# Fitting a minibinder to NIF3

How can a small protein hold a surface whose side chains are largely at home in water? This site on NGG1p interacting factor NIF3, from Pseudomonadota, spreads charged and polar groups across helices and loops. A binder must repay the cost of displacing their water with hydrogen bonds, paired charges and close packing.

Target sequence, possibly one domain of the protein: MQLQSIYRVTVFVPQSALRNLLDGIKQVYPLGDACYDSVLWYVGEACEEFRPLPGSSPAHGSIGELHREAVNMVVFSIPRERALLDRILEEGVREHHPWESPGIFIEESWLPSYQDEIAHATST

Starting minibinder, 86 residues: LSLAKEYFDSEILDKLVKVLKKKYKKNLKLIKDEGEYSQTFKIEDDDGNEYRVLFNADKDDNVYVYMRKLPDGHYKEVDIEVEELQ

Folding the sequences together gives this model.
């Protein structure tokens, strides 16, 4: 068993643009390996909460009022390559996300690979 | 909830472009080179301006359209009712 160094990427997106975001990311990077592509996870019916402060220009809600938006939490992993991450964030996410400041989190992490344990017996 | 292709065919895209032509009073046409995903696509007006369109629909027949002028414009929501795509 091997550990692959990855970025774990989380993006919050409204249902109104979920499919657009997922397709946009996949156009930059297929999200997978030799055996699978288009691998991602999302959790529906999440809620983003915030209160706009004086001096802000809120797209929704009013200054000083607590605002809640229905969102999906999208999670995927990519190889830990900064240039790839930058392309995904610009060409995939920002080009296909309707909001100017979407919630995005980047975490360094590891992904296990079990295929190396059987390479001894295979002829490919 | 499903990512099924409820509004994801060429007939619906042609109707959407027709609706956008009426709303913006511009001759708009679909740019076929933008690839495989019909819910995200580009259109062009007669002056050569290009726009990116994000198109989606949910199971309750709510339609979501965002449109921005390329390369630097911001997305603006376009108010479209499902009846306009029928």
């Amino acid at each position: 068993m091997q550990l692959q160094s990855i970025y774990r990427v989380t993006v919050f997106v409204p249902q109104s643009a979920l499919r657009n975001l997922l397709d946009g990311i996949k156009q930059v990077y297929p999200l997978g390996d030799a055996c699978y592509d288009s691998v991602l996870w999302y959790v529906g019916e999440a809620c983003e909460e915030f209160r706009p402060l004086p001096g802000s220009s809120p797209a929704h809600g009013s200054i000083g009022e607590l605002h809640r938006e229905a969102v999906n939490m999208v999670v995927f992993s990519i190889p830990r390559e900064r240039a790839l991450l930058d392309r995904i964030l610009e060409e995939g996410v920002r080009e296909h996300h309707p909001w100017e400041s979407p919630g995005i989190f980047i975490e360094e992490s590891w992904l296990p690979s079990y295929q190396d344990e059987i390479a001894h017996a295979t002829s490919t | 909830l499903s990512l099924a292709k409820e509004y994801f065919d060429s007939e619906i895209l042609d109707k959407l472009v027709k609706v956008l032509k009426k709303k913006y009073k511009k001759n708009l046409k679909l740019i076929k080179d933008e690839g495989e995903y019909s819910q995200t696509f580009k259109i062009e007006d007669d002056d050569g301006n290009e726009y990116r369109v994000l198109f989606n629909a949910d199971k309750d027949d709510n339609v979501y359209v965002y449109m921005r002028k390329l390369p630097d414009g911001h997305y603006k929501e376009v108010d479209i009712e499902v009846e306009e795509l029928q």

All structures and binding outcomes here are computed, not measured. Each round mutates the current lead, the best design so far, and is judged against it. Residues belong to the binder unless marked as the target's.

## Round 1: Y37H+N56E

How would Y37H+N56E change the interaction with the target?

Result: It is predicted to weaken it. In the starting design, loop residue Y37 rests against target D23 and Q27, while N56 on strand 3 hydrogen-bonds to the backbone of target Q15 and S16. The variant cannot be placed reliably. Glutamate may be too long for position 56, but either mutation could be responsible.

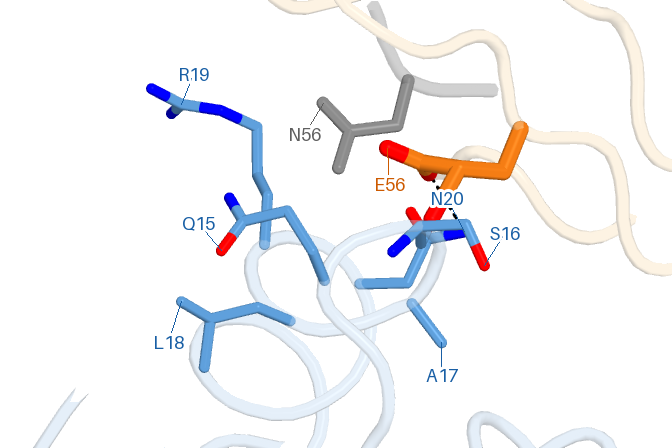
N56E near target S16, R19 and N20, with the old side chain gray, the new one orange and target residues blue. Here and below, any dashes link polar atoms that lie close in one sampled model; the discussion ignores those that don't recur across predictions.

## Round 2: R52F

In which direction does R52F shift affinity?

Result: Downward; predicted affinity drops. R52 on strand 3 forms a salt bridge with target E95. Phenylalanine offers the carboxylate no charged partner, which may explain why no dependable complex emerges.

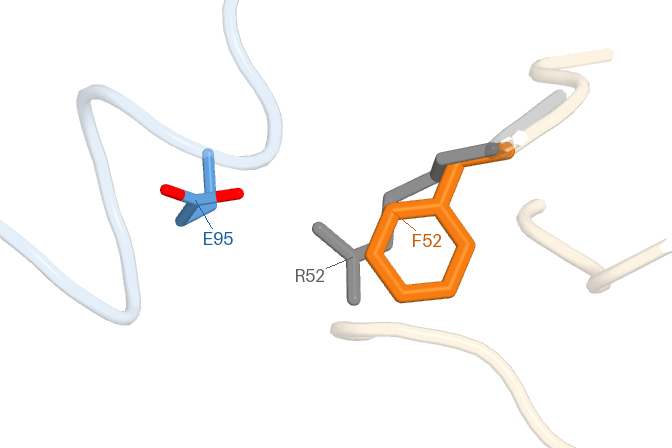
R52F overlaid on the earlier pose, beside target E95.

## Round 3: L1R+L3R+R68L

If L1R+L3R+R68L were made, would it lose grip on the target?

Result: Yes, its modelled grip loosens. In the terminal loop, L1 grazes target Q15 and Y42, and L3 grazes target R19. R68 on strand 4 forms a salt bridge with target E95. The variant's placement is uncertain, but losing that bridge or adding positive charge near target R19 could hurt.

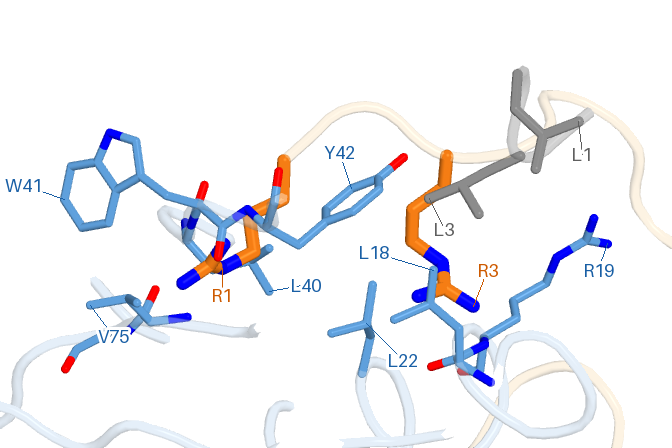
L1R and L3R overlaid on the earlier pose, near target R19 and Y42.

## Round 4: L1K

Would one expect L1K to bind less well than the current lead?

Result: No, comparable binding is expected. Leucine only brushes target Q15 and Y42, and lysine makes no lasting contact, so this position seems to contribute little. The starting design stays.

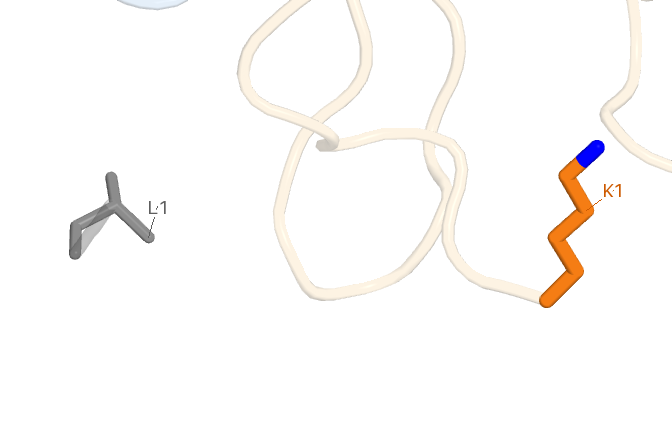
L1K with the old binder overlaid on the new pose and no target residue close enough to draw.

## Round 5: Y37E+A57L

After Y37E+A57L, how well does this binder bind?

Result: Better than before, by prediction, and both mutations carry forward. E37 gives up the tyrosine's packing against target D23 and Q27. Position 57 on strand 3 has no consistent target contact before or after. The contacts do not explain the gain.

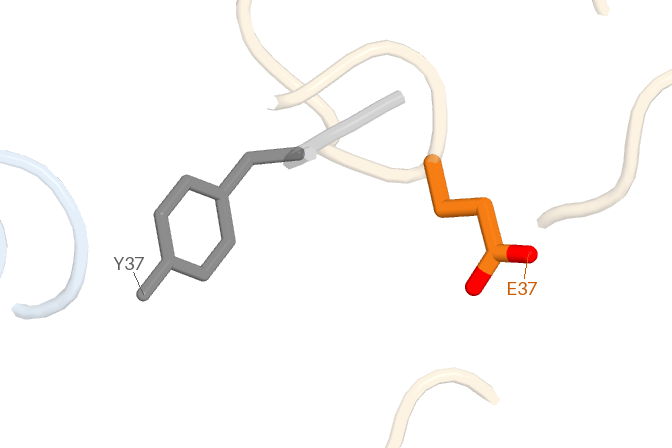
Y37E with the old binder overlaid on the new pose and no target residue within drawing range.

## Round 6: L1I+F55K+K76Q

How would L1I+F55K+K76Q change the interaction?

Result: It is predicted to weaken it greatly. The old contacts are all light: L1 with target K26 and Y42, F55 on strand 3 with target N20, and loop residue K76 with target S57 and P58. The variant finds no reliable placement. Replacing an aromatic ring with a charge might disturb the binder's fold, though F55K is not tested alone.

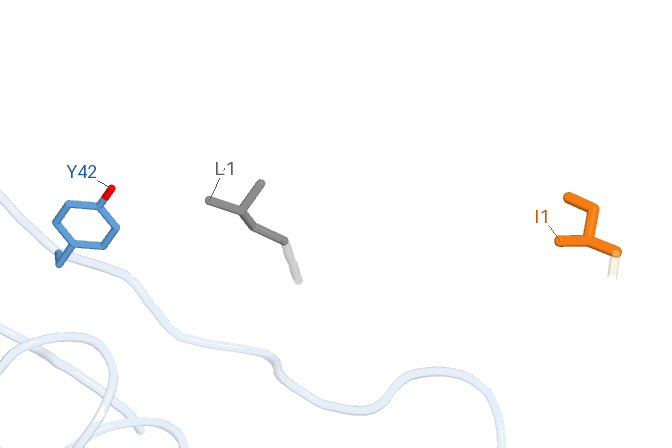
L1I overlaid on the earlier pose, beside target Y42.

## Round 7: L3I+Y64D+P71V

Which way does L3I+Y64D+P71V shift affinity?

Result: Downward; predicted affinity falls steeply. L3 lies against target R19 and Y64, on strand 4, against target S16. Loop residue P71 has no regular partner. The new arrangement is unresolved, but aspartate plausibly cannot replace the tyrosine's broad packing surface.

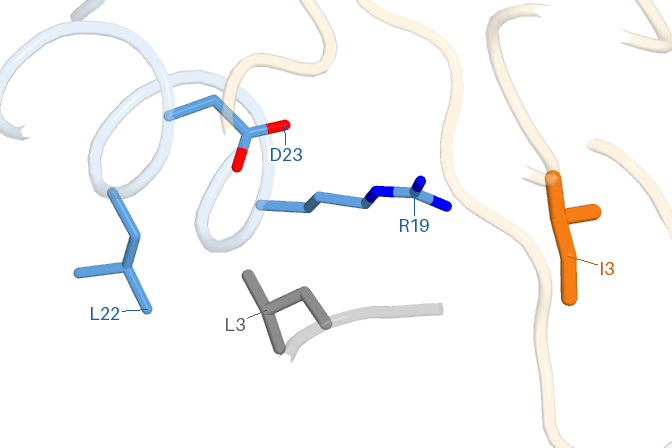
L3I overlaid on the earlier pose, near target R19, L22 and D23.

## Round 8: R52K+P71E

Would R52K+P71E lose grip on the target?

Result: Yes, its modelled grip loosens greatly. R52 both lies along target E95 and pairs with its charge, while P71 makes no sustained contact. No trustworthy complex results. Lysine keeps the charge, so arginine's reach and forked tip may matter, although P71E could also be at fault.

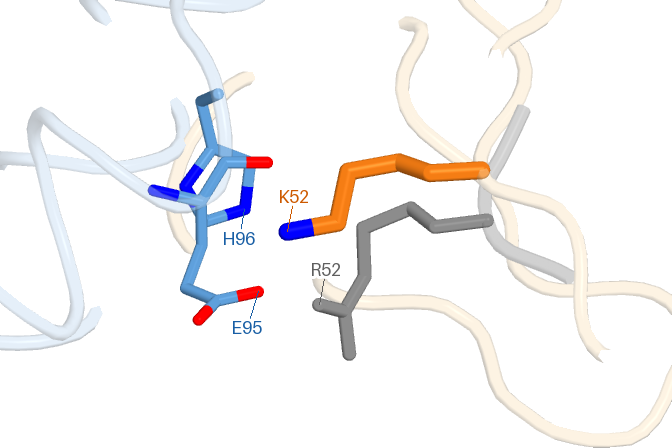
R52K overlaid on the earlier pose, near target E95 and H96.

## Round 9: D33V+Q39A

Would one expect D33V+Q39A to bind less well than the current lead?

Result: No, better binding is expected, and both mutations are kept. Position 33 on strand 1 has no lasting target contact either way. On strand 2, Q39 hydrogen-bonds to target R19 and, through its backbone, to target N20, which A39 merely skims. However, neighboring S38 gains side-chain and backbone hydrogen bonds to target D23. The smaller residue may let this stretch settle differently.

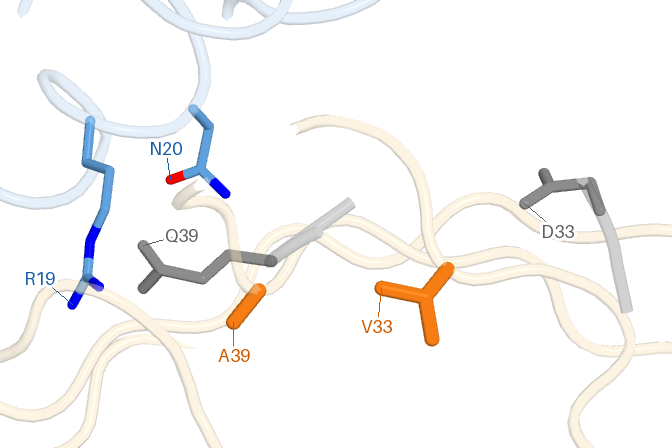
Q39A and D33V, shown with target R19 and N20.

## Round 10: K26G+L57A

After K26G+L57A, how well does this binder bind?

Result: Much less well, by prediction, with no clear docking position. Neither loop residue K26 nor L57 touches the target consistently, so contacts offer no explanation. Together with round 5, this hints that leucine at 57 supports the binder's shape, though glycine could also loosen its loop.

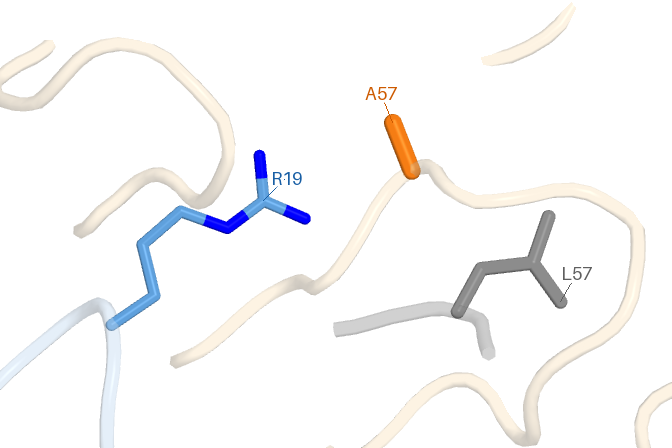
L57A overlaid on the earlier pose, near target R19.

## Round 11: E6A+Y75L

How would E6A+Y75L change the interaction?

Result: It is predicted to weaken it. At loop position 75, leucine preserves packing against target H97 and P98 but loses tyrosine's hydrogen bond to the backbone of target E95. Loop position 6 has no stable contact either way, making the missing hydroxyl the likelier cause.

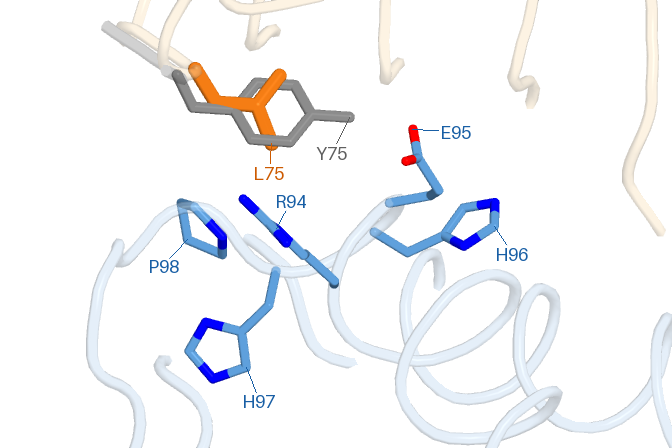
Y75L beside target E95, H97 and P98.

## Round 12: L3E+Y66M

In which direction does L3E+Y66M shift affinity?

Result: Downward; computed affinity drops sharply. L3 rests against target R19. Y66 on strand 4 hydrogen-bonds to target S16 and nestles among target S16, A59 and P98. The variant's placement is doubtful. Methionine lacks both ring and hydroxyl, a plausible cost that cannot be separated from L3E.

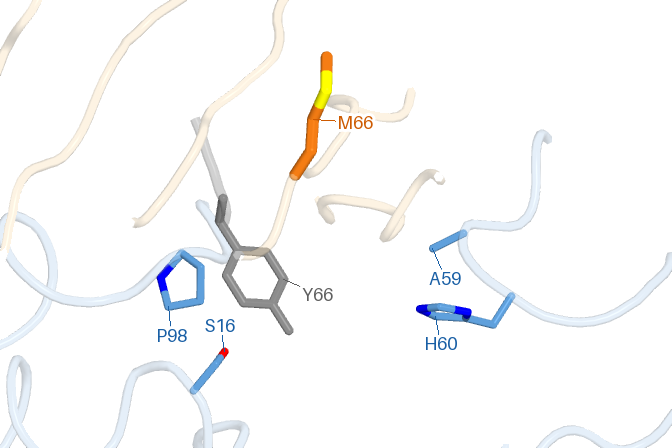
Y66M among target S16, A59, H60 and P98.

## Round 13: L54N+N56Q

If L54N+N56Q were made, would it lose grip?

Result: Yes, its predicted grip is far looser. L54 on strand 3 fits against target N20, H96 and P98. In the current lead, N56 hydrogen-bonds to target R19 and N20 and the backbone of target S16. No reliable complex emerges; making one residue polar and the other longer may spoil both fits.

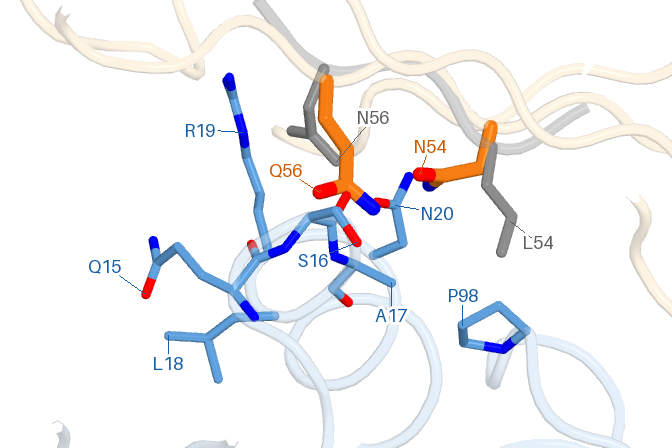
L54N and N56Q overlaid on the earlier pose, near target S16, R19, N20 and P98.

## Round 14: L54A

Would one expect L54A to bind less well than the current lead?

Result: Yes, much weaker binding is expected. This single mutation isolates the importance of L54. The variant cannot be positioned with certainty, probably because alanine is too small to fill the space against target N20, H96 and P98.

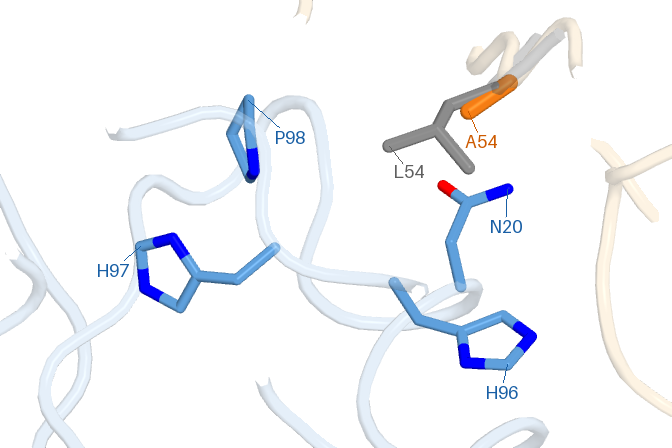
L54A overlaid on the earlier pose, near target N20, H96 and P98.

## Round 15: A39H+N56Y

After A39H+N56Y, how well does this binder bind?

Result: Less well than before, by prediction. H39 makes a backbone hydrogen bond to target N20, which alanine only skims. Y56 leans on target R19 but loses asparagine's hydrogen bonds to target S16, R19 and N20. That loss may outweigh the gains.

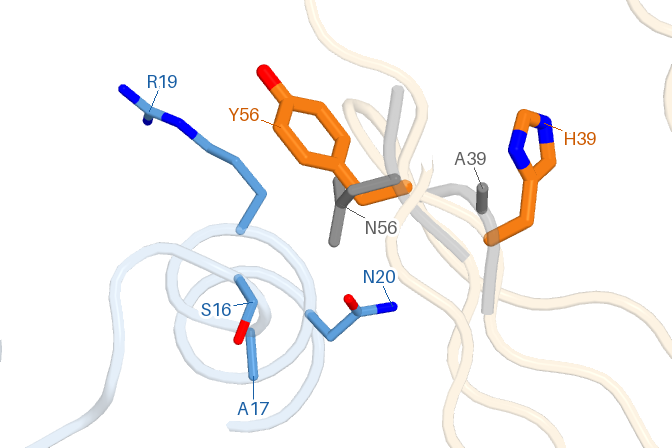
N56Y and A39H near target S16, R19 and N20.

## Round 16: H74R

How would H74R change the interaction?

Result: It is predicted to strengthen it, and the mutation joins the current lead. Loop residue H74 sits against target S57 and E100. Arginine keeps the packing with target E100 and adds a salt bridge, the likely source of the gain. Elsewhere, S38 and the A39 backbone gain hydrogen bonds to target N20, while E36 comes near the like charge of target D23.

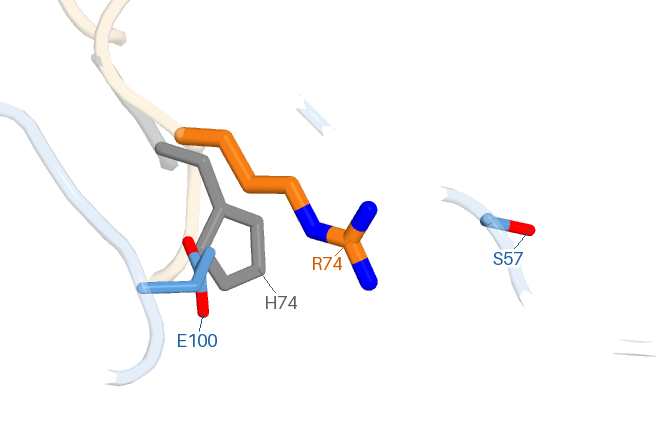
H74R beside target S57 and E100.

## Round 17: E36D+L54M+R74E

Which way does E36D+L54M+R74E shift affinity?

Result: Downward; predicted affinity falls a long way. Loop residue E36 makes a backbone hydrogen bond to target D23, L54 rests against target N20 and H96, and R74 pairs with target E100. The new geometry is uncertain. Reversing the charge at 74 probably turns attraction into repulsion, and methionine may fit less snugly than leucine.

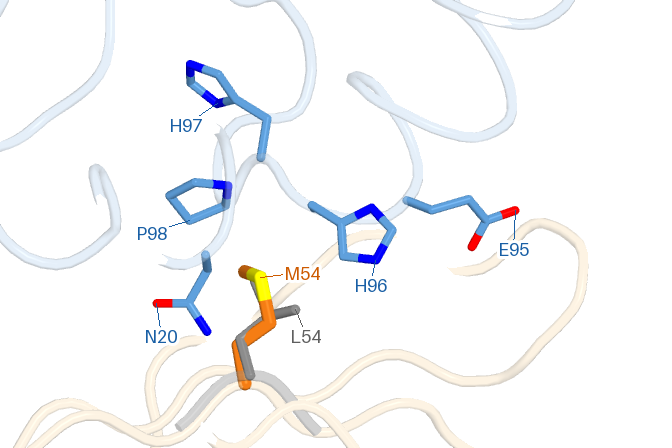
L54M near target N20, H96 and P98.

## Round 18: E34T+F41L+N56D

Would E34T+F41L+N56D lose grip on the target?

Result: No, its modelled grip tightens, and all three mutations are kept. D56 trades hydrogen bonds to target S16 and N20 for packing and a salt bridge with target R19. On strand 1, T34 touches target Q27 more lightly than E34 does, while position 41 on strand 2 still lacks a regular contact.

Nearby, E37 now meets target R19, S38 bonds to the backbone of target N20, and T40 loses its hydrogen bond to that residue. The salt bridge is a plausible cause, though it is not isolated. Aspartate adds charge at asparagine's size, unlike the longer glutamate of round 1.

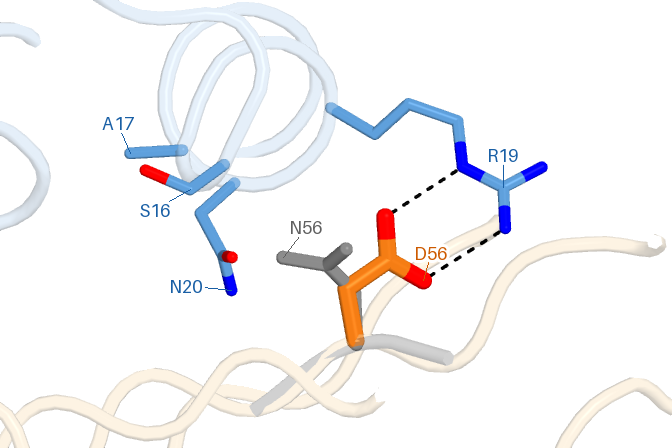
N56D near target S16, R19 and N20.

## The resulting design

The round 18 design is the best overall and is predicted to bind far better than the start, with a confidently modelled interface. It carries D33V+E34T+Y37E+Q39A+F41L+N56D+A57L+H74R.

Final sequence: LSLAKEYFDSEILDKLVKVLKKKYKKNLKLIKVTGEESATLKIEDDDGNEYRVLFDLDKDDNVYVYMRKLPDGRYKEVDIEVEELQ

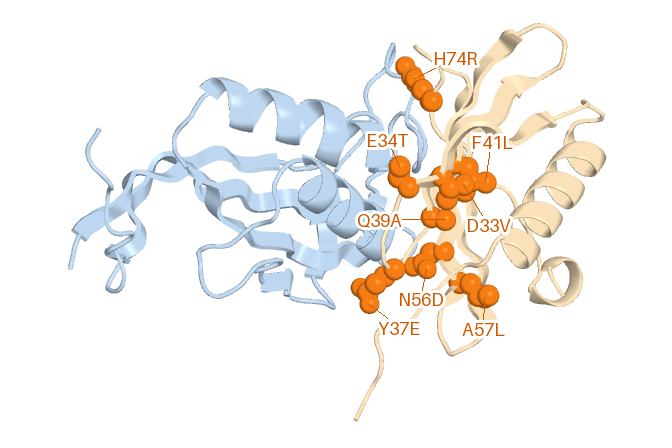
The whole final complex, with the target pale blue, the binder pale orange and side chains that differ from the start as orange spheres.

## What this target wants

The predictions favor a bulky nonpolar contact surrounded by matched polar groups. The clearest evidence supports leucine at 54, against target N20 and H96, and arginine at 74, paired with target E100.

Combined mutations suggest a short acidic residue at 56 for target R19, arginine at 52 along target E95, and leucine at 57. They also favor tyrosines at 64, 66 and 75, whose rings cover target S16, H97 and P98, with the latter two supplying hydrogen bonds. A small residue at 39 appears to suit the adjoining loop, where S38 bonds to target R19, N20 and D23.

The predictions argue against shrinking position 54 and, less directly, against lengthening 56, replacing R52 or those tyrosines, putting a charge at 55, or facing target E100 with another acid.